# Reading a nanobody interface on a RelE/StbE toxin

The target is an addiction module toxin of the RelE/StbE family from Sporomusaceae, and the binder is a 120-residue nanobody.

Target sequence: MSWKVKLSDQVVKQLKKIDPVAREMLLTYLEQRIEGSADPRRYGEPLKGNLSGYWRYRIGQYRLLCEIEDIEDNEVTVYVIAIGHRREIYYR

Starting nanobody: QVQLQESGGGLVQAGGSLRLSCAASGSISSAWRMGWYRQAPGKQRELVAAIRSNGDTSYANSVKGRFTISRDNAANTVYLQMNSLKPEDTAVYYCNVKLVPNPDEAYEYWGQGTQVTVSS

Co-folded model of the target and the binder:
């Protein structure tokens, strides 16, 4: 089973605006903990309530809102929908 | 607020084709995913195809090579071209739109569904 990370258009735009050091930290996390891991779900948490079906990763002061899509037999995709800061309501 | 209007369902012989349409009204500027699900009697609803704002598409294994999802950005419409239809494709097909979650509004919308029936 392989894991792939894909970024929404919003996330690509957000990364361009984030401090370069933080951006490198976030990209390194995606490569090492999600694509490079045997089980990336261990490093994140499923959300509940009105966000049921979504997944969240905490990386320093940042949060990645994701959807995990397991449609293909040998491949699981983590689609990063949005980046938020821990002080924001949806990203605490 | 988003409203979804589906069309194109119906009765078709095995081997035939149908094209489903889902027109979205209202603001979908923050939509990151649009797609089609289906539910046959006695089965769970399953994803058929999805298209994301960056153009990436996903398909259920059972429909790969036969179904094609596309969208017309100017018309705010997503399409499902269904070729080489089989009786097992018989189901109610639902349009789905997902916006980026926002505390001020709903961020997932469903159509009412359209029946597709494939006779042998």
């Amino acid at each position: 089973m392989s894991w792939k990370v894909k970024l929404s258009d919003q996330v690509v735009k957000q990364l361009k605006k984030i401090d370069p050091v933080a951006r490198e930290m976030l990209l390194t996390y995606l490569e090492q903990r999600i694509e490079g891991s045997a089980d990336p779900r261990r490093y994140g948490e499923p959300l509940k309530g009105n966000l049921s079906g979504y997944w969240r990763y905490r990386i320093g002061q940042y949060r990645l809102l994701c959807e995990i899509e397991d449609i293909e037999d040998n491949e699981v995709t983590v689609y990063v929908i949005a980046i938020g800061h821990r002080r924001e309501i949806y990203y605490r | 607020q988003v409203q979804l209007q589906e069309s194109g369902g119906g009765l078709v012989q095995a081997g035939g084709s149908l094209r489903l349409s889902c027109a979205a009204s209202g603001s979908i500027s923050s939509a990151w995913r649009m797609g089609w699900y289906r539910q046959a009697p006695g089965k769970q609803r399953e994803l058929v195809a999805a298209i994301r704002s960056n153009g990436d598409t996903s398909y259920a294994n059972s429909v790969k090579g036969r179904f094609t999802i596309s969208r017309d950005n100017a018309a705010n419409t997503v399409y499902l071209q269904m070729n080489s239809l089989k009786p097992e494709d018989t189901a109610v097909y639902y349009c789905n739109v997902k916006l980026v979650p926002n505390p001020d509004e709903a961020y997932e919308y469903w159509g009412q569904g359209t029946q597709v029936t494939v006779s042998s």

The site lies largely on the toxin's strands and neighboring loops. It includes the acidic E67 and E69, the basic K6, and hydrophobic or aromatic residues such as L51, Y54, L65 and I81. Numbering runs sequentially along each chain, without an antibody scheme.

All structures and changes in binding here come from computation, not experiment. Each variant is built on and compared with the reference, the best design so far. Edited residues always belong to the nanobody, and the partners they touch belong to the toxin.

## The CDR3 loop

The first variant combines V100S and P101F. In the starting design, V100 packs against the toxin's Q10 and I81, and P101 against L51 and L65. The calculation disfavors the pair. No reliable pose emerges, perhaps because serine gives up hydrophobic contact or because the loop needs proline's rigidity.

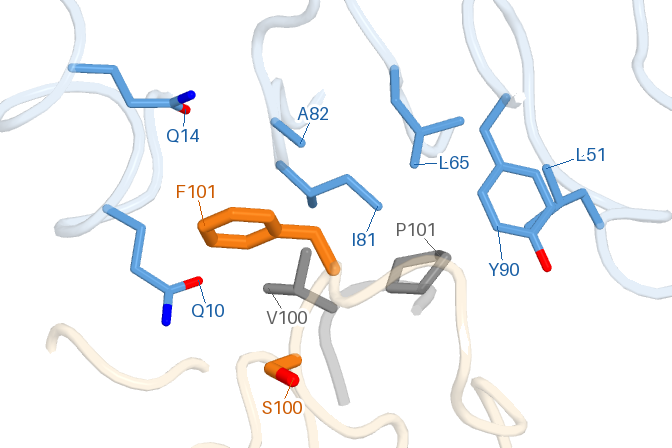
V100S and P101F near the toxin's L51, L65 and I81, with old side chains in gray, new ones in orange and target residues in blue. Throughout, dashed lines are the polar contacts of just the one model drawn; only those that persist from model to model count as bonds in the text.

P103A and E105S replace a proline resting on the toxin's Y90 and a glutamate with no steady partner. This variant is disfavored, and its placement is uncertain. Alanine may offer too little surface to pack.

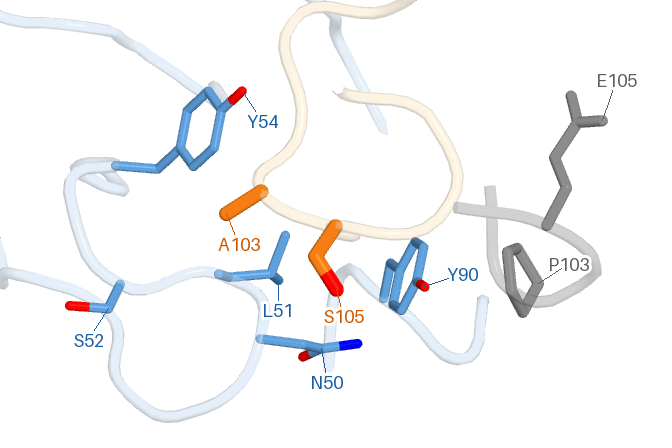
P103A and E105S, laid onto the reference pose, near the toxin's Y54 and Y90.

## The acidic strand and the CDR3 tip

Next come R52L, S58F and N102Y. R52 forms a salt bridge with the toxin's E69 and lies against Y79, S58 hydrogen-bonds to E69, and N102 grazes Y90. The set is disfavored, with no dependable pose. Stripping E69 of its polar partners is a plausible cause.

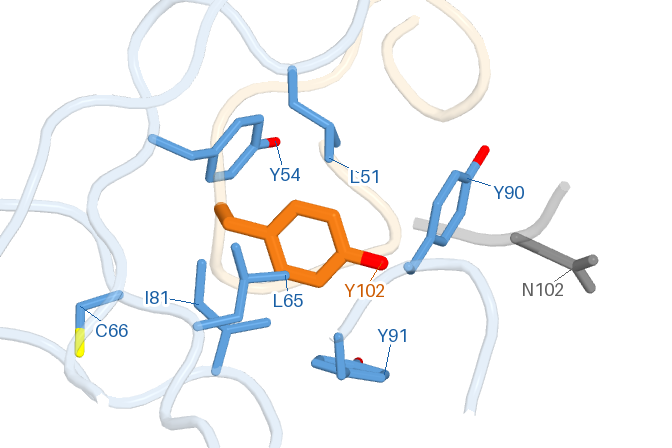
N102Y, laid onto the reference pose, near the toxin's L65, I81 and Y90.

R33L and S58Y remove an arginine paired with the toxin's E67 and the serine bonded to E69. The calculation disfavors them and cannot place the binder convincingly. Leucine cannot balance a carboxylate, and tyrosine may be too long to replace serine.

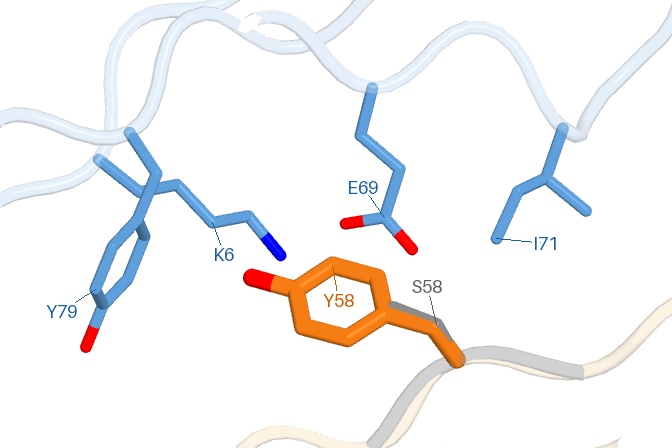
S58Y, laid onto the reference pose, near the toxin's E69, I71 and Y79.

Y59H and P103V alter a tyrosine that brushes the toxin's I71 and the proline on Y90. This variant is favored and becomes the reference. The pose shifts, and V103 settles against the toxin's L65, A82, I83 and G84, while H59 only skims I71 and E72. The binder's A106 gains contact with Y54, though its P101 leaves L51 and its Y107 leaves N50. Branched valine probably fills a hydrophobic patch that alanine would not, but neither edit is tested alone.

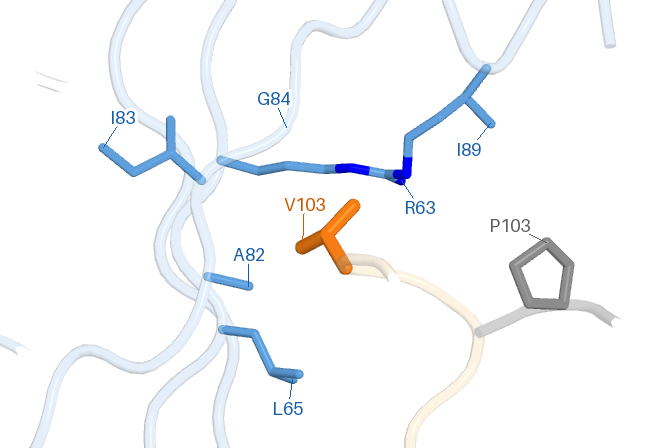
P103V, with the old binder laid onto the new pose, near the toxin's L65, A82, I83 and G84.

## The charged contacts

The next variant carries I28L, R52Y and H59Y. I28 has no steady contact, H59 is peripheral, and R52 now bridges the toxin's E67 and E69. It is strongly disfavored and yields no trustworthy pose. Losing the positive charge between those glutamates is the likeliest explanation.

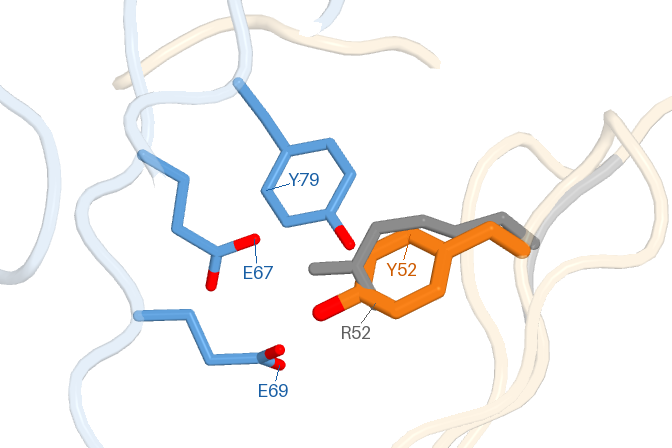
R52Y, laid onto the reference pose, beside the toxin's E67, E69 and Y79.

W32K, K98F and N102E replace a tryptophan packed on the toxin's E67 and I81, a lysine paired with E67, and an asparagine grazing L65. The calculation strongly disfavors the trio, leaving the pose unresolved. Lysine lacks tryptophan's broad packing face, which may matter here.

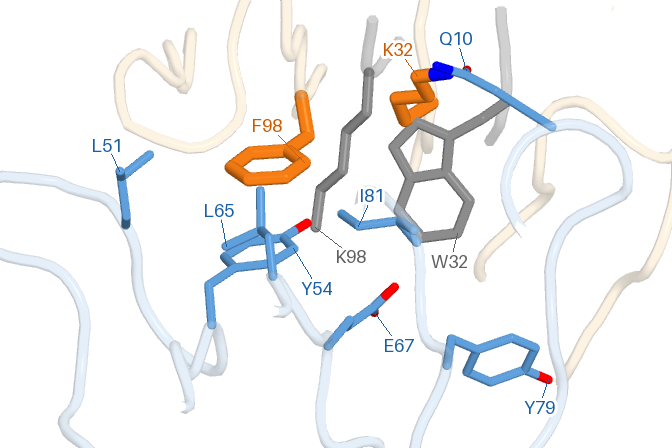
W32K and K98F near the toxin's Y54, E67 and I81.

R52Y, D56Q and H59F change the bridging arginine, an aspartate paired with the toxin's K6, and the peripheral histidine. The result is heavily disfavored, with no clear placement. Neither tyrosine nor glutamine can keep its predecessor's salt bridging.

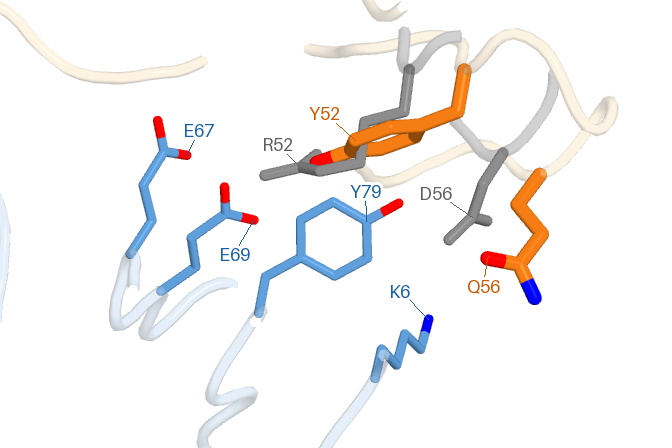
R52Y and D56Q near the toxin's K6, E67 and E69.

R52Y with D56G changes the same partners of the glutamates and K6 while keeping H59. This too is strongly disfavored and lacks a reliable pose. Suspicion falls on the recurring R52Y, although it never appears alone.

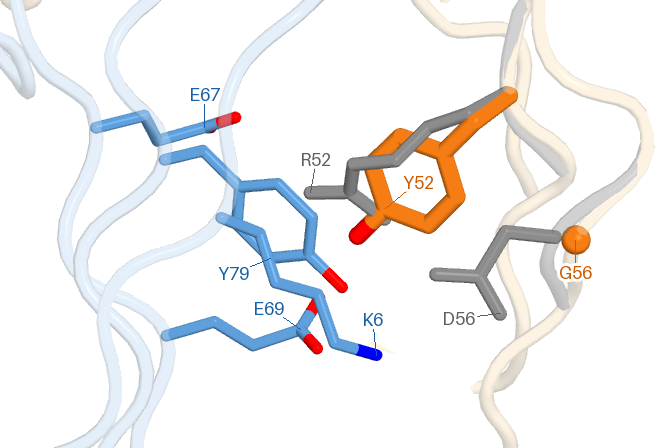
R52Y and D56G, laid onto the reference pose, near the toxin's K6, E67 and E69.

## The rim and the loops around it

N54S, H59Y and N102S affect residues that only brush the toxin, at D9, at I71 and E72, and at L65, respectively. The calculation disfavors them by a wide margin and finds no convincing pose. Such faint contacts do not explain the result.

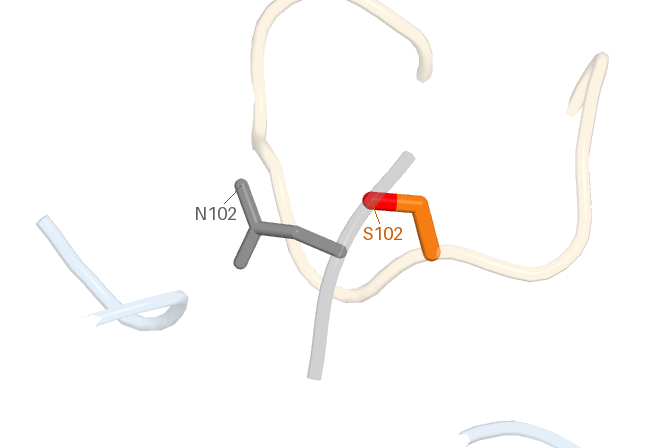
N102S, with no target residue close enough to be drawn.

R33E, D56W and N102F replace an arginine now paired with the toxin's E67 and E69, the aspartate at K6, and the asparagine near L65. The combination is strongly disfavored, its placement uncertain. A glutamate facing the acidic strand probably brings repulsion, which could mask whatever the other edits do.

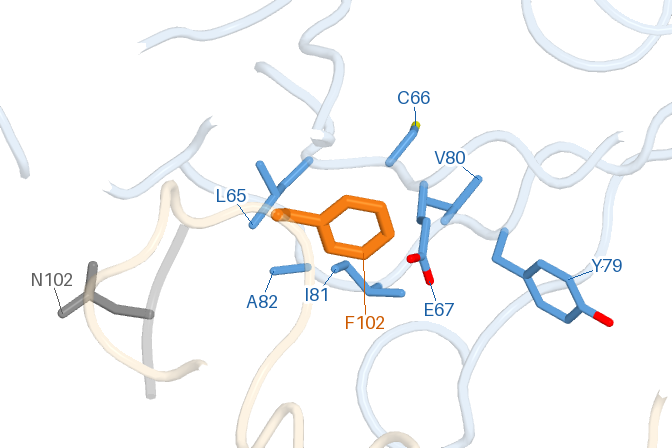
N102F, laid onto the reference pose, near the toxin's L65, E67 and I81.

N54F and V100H enlarge an asparagine skimming the toxin's D9 and a valine packed on I81. They are heavily disfavored, and no firm pose results. Histidine may be too polar or bulky for the valine's place.

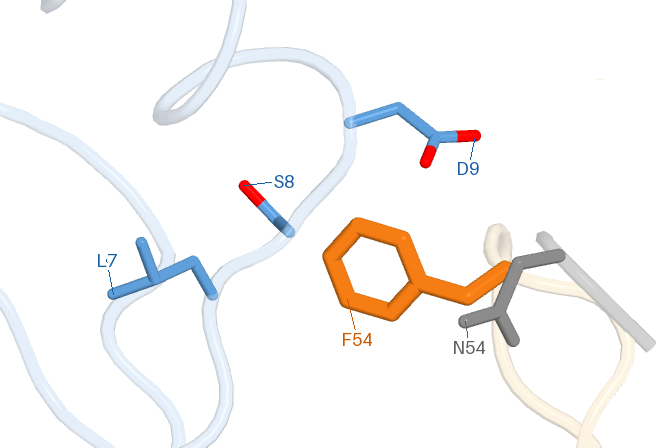
N54F, laid onto the reference pose, near the toxin's L7, S8 and D9.

D56W, K98I and A106Y replace the aspartate paired with the toxin's K6, the lysine paired with E67, and an alanine resting on Y54. The calculation strongly favors this variant, which becomes the reference. W56 lies across the toxin's K6, L7, S8 and Y79, and I98 packs against L51 and Y54. Y106 covers L47 and L51 and hydrogen-bonds to the backbone of K48. The binder's W32 adds contacts with S8 and Y79 and trades its packing on E67 for a hydrogen bond, while R33 stops packing on E67 but keeps its salt bridge.

Broader nonpolar burial seems to outweigh the lost charge pairs, though the credit belongs to the set. D56W also appears in the disfavored variant with R33E, so its companions evidently matter.

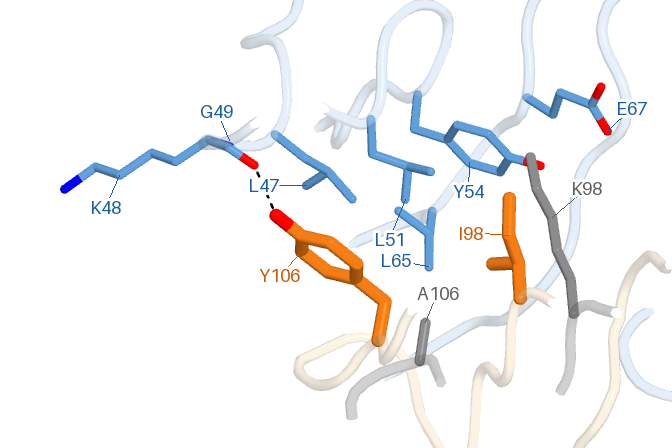
K98I and A106Y near the toxin's L47, K48, L51 and Y54.

## The center of the site and its flanks

R33D and N54K change the arginine paired with the toxin's E67 and the asparagine near D9. The pair is strongly disfavored and cannot be placed reliably. As with R33E, an acid facing E67 probably repels it.

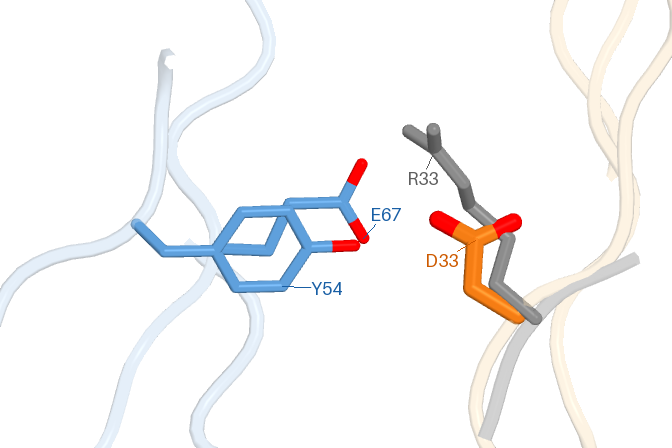
R33D, laid onto the reference pose, near the toxin's Y54 and E67.

R52S, S58T and V100L alter the arginine bridging the toxin's glutamates, the serine bonded to E69, and a valine now packed on L65 and I81. The calculation comes out strongly against them, without a settled pose. The threonine and leucine swaps are conservative, so the missing arginine is the leading suspect.

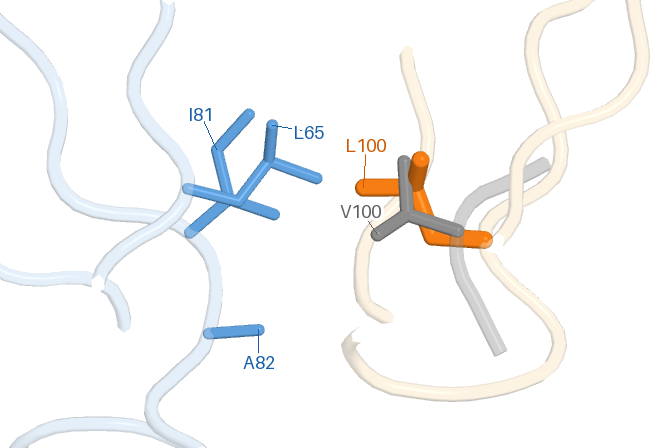
V100L, laid onto the reference pose, near the toxin's L65, I81 and A82.

Next are W32Y, S58A and E108Y. W32 spans the toxin's S8, Y54, Y79 and I81, S58 bonds to E69, and E108 rests on L51. This variant is heavily disfavored. Y32 keeps the hydrogen bond to E67 but misses S8 and Y79, A58 packs on I71, and Y108 barely reaches the toxin. The binder's N61 gains contact with E72, but its R52 loses E69 and its I98 loses L51. A smaller ring and a deserted E69 plausibly share the blame.

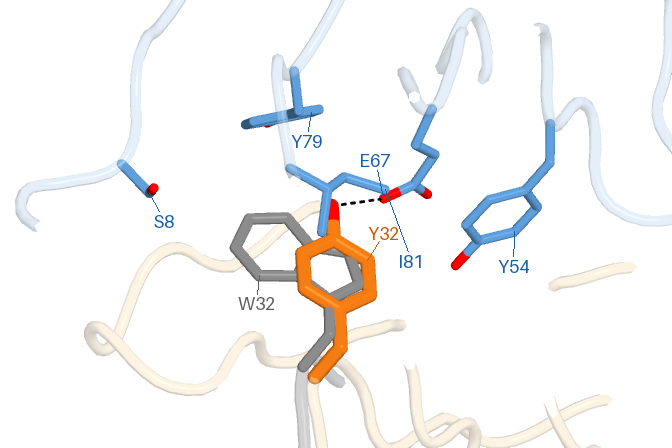
W32Y among the toxin's S8, Y54, E67, Y79 and I81.

N54D and D104K change the asparagine near the toxin's D9 and an aspartate now paired with R63. The calculation strongly disfavors them. D54 hydrogen-bonds to the toxin's Y79 but sits near the like-charged D9, and K104 packs on I89 with no salt bridge. Both charges appear mismatched to their surroundings.

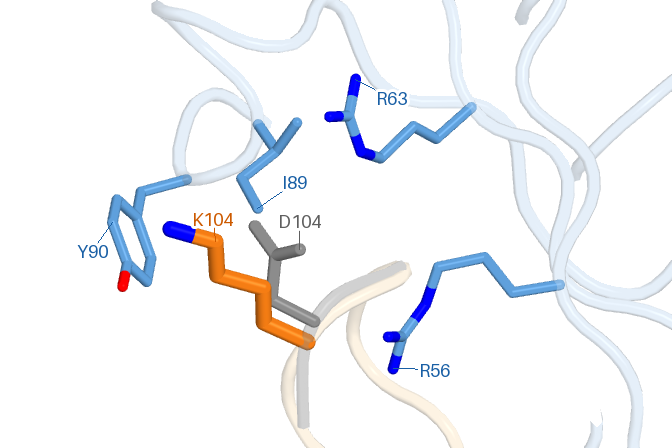
D104K near the toxin's R56, R63 and I89.

R52I, W56N and V103D remove the bridging arginine, the tryptophan over the toxin's K6, and the valine nestled against L65, A82 and I83. The set is strongly disfavored, with no credible pose. Each edit could hurt, and aspartate seems especially ill suited to a hydrophobic patch.

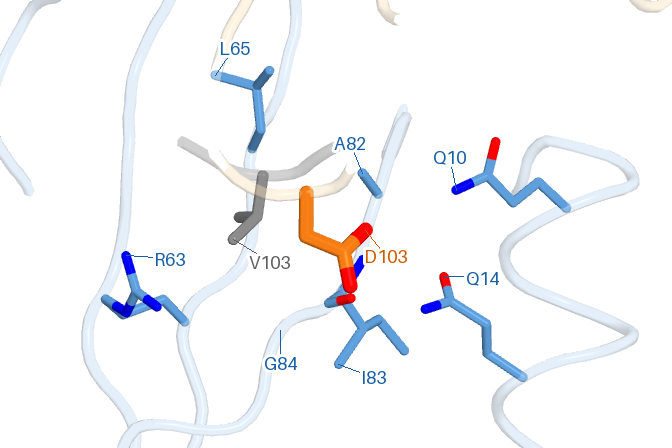
V103D, laid onto the reference pose, near the toxin's L65, A82 and I83.

W32Y, R33T and Y106M replace the central tryptophan, the arginine at the toxin's E67, and the tyrosine bonded to K48. They are disfavored by a large margin. Y32 again misses S8 and Y79, and T33 only grazes Y54. M106 packs on L47, L51, Y54 and L65 but loses the hydrogen bond. The binder's W56 also leaves L7, and its I98 leaves L51. Methionine's packing apparently cannot offset these losses.

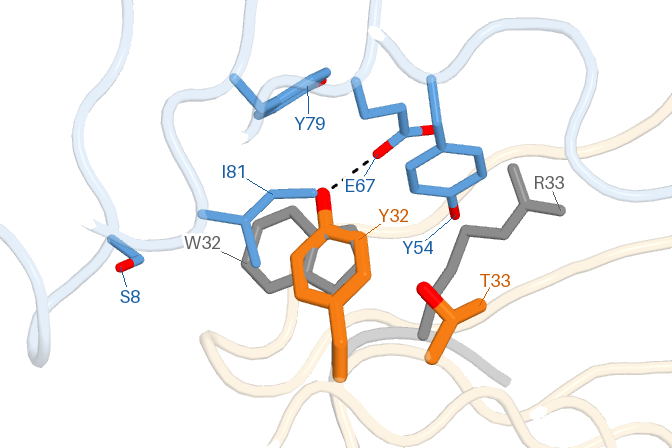
W32Y and R33T near the toxin's Y54, E67 and Y79.

## What the toxin wants from a binder

The best design carries D56W, Y59H, K98I, P103V and A106Y. The calculation strongly favors it over the start, with moderate confidence in the modelled interface.

Final nanobody: QVQLQESGGGLVQAGGSLRLSCAASGSISSAWRMGWYRQAPGKQRELVAAIRSNGWTSHANSVKGRFTISRDNAANTVYLQMNSLKPEDTAVYYCNVILVPNVDEYYEYWGQGTQVTVSS

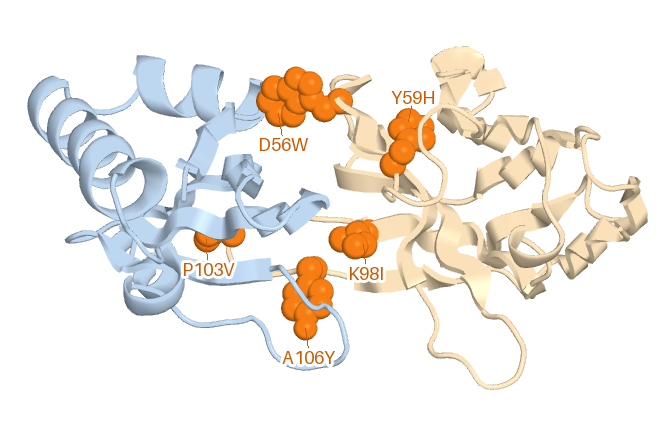
The final complex, with the toxin in pale blue, the nanobody in pale orange and side chains that differ from the start as orange spheres.

The predictions favor a charged center surrounded by close packing, though every edit was judged in combination with others. The toxin's E67 and E69 are best met by the binder's R33 and R52, with the small hydroxyl of S58 alongside, and the toxin's R63 by the binder's D104.

Around these, the predictions favor tryptophans at binder positions 32 and 56, over the toxin's S8 and Y79. They favor aliphatic side chains at 98, 100 and 103: isoleucine against the toxin's L51 and Y54, and valines around L65 and I81 to G84. At 106, tyrosine offers both packing and a hydrogen bond to the toxin's backbone.

The calculations argue against replacing either arginine, shrinking W32, putting polar side chains at 100 or 103, and placing like charges near the toxin's E67, D9 or R63.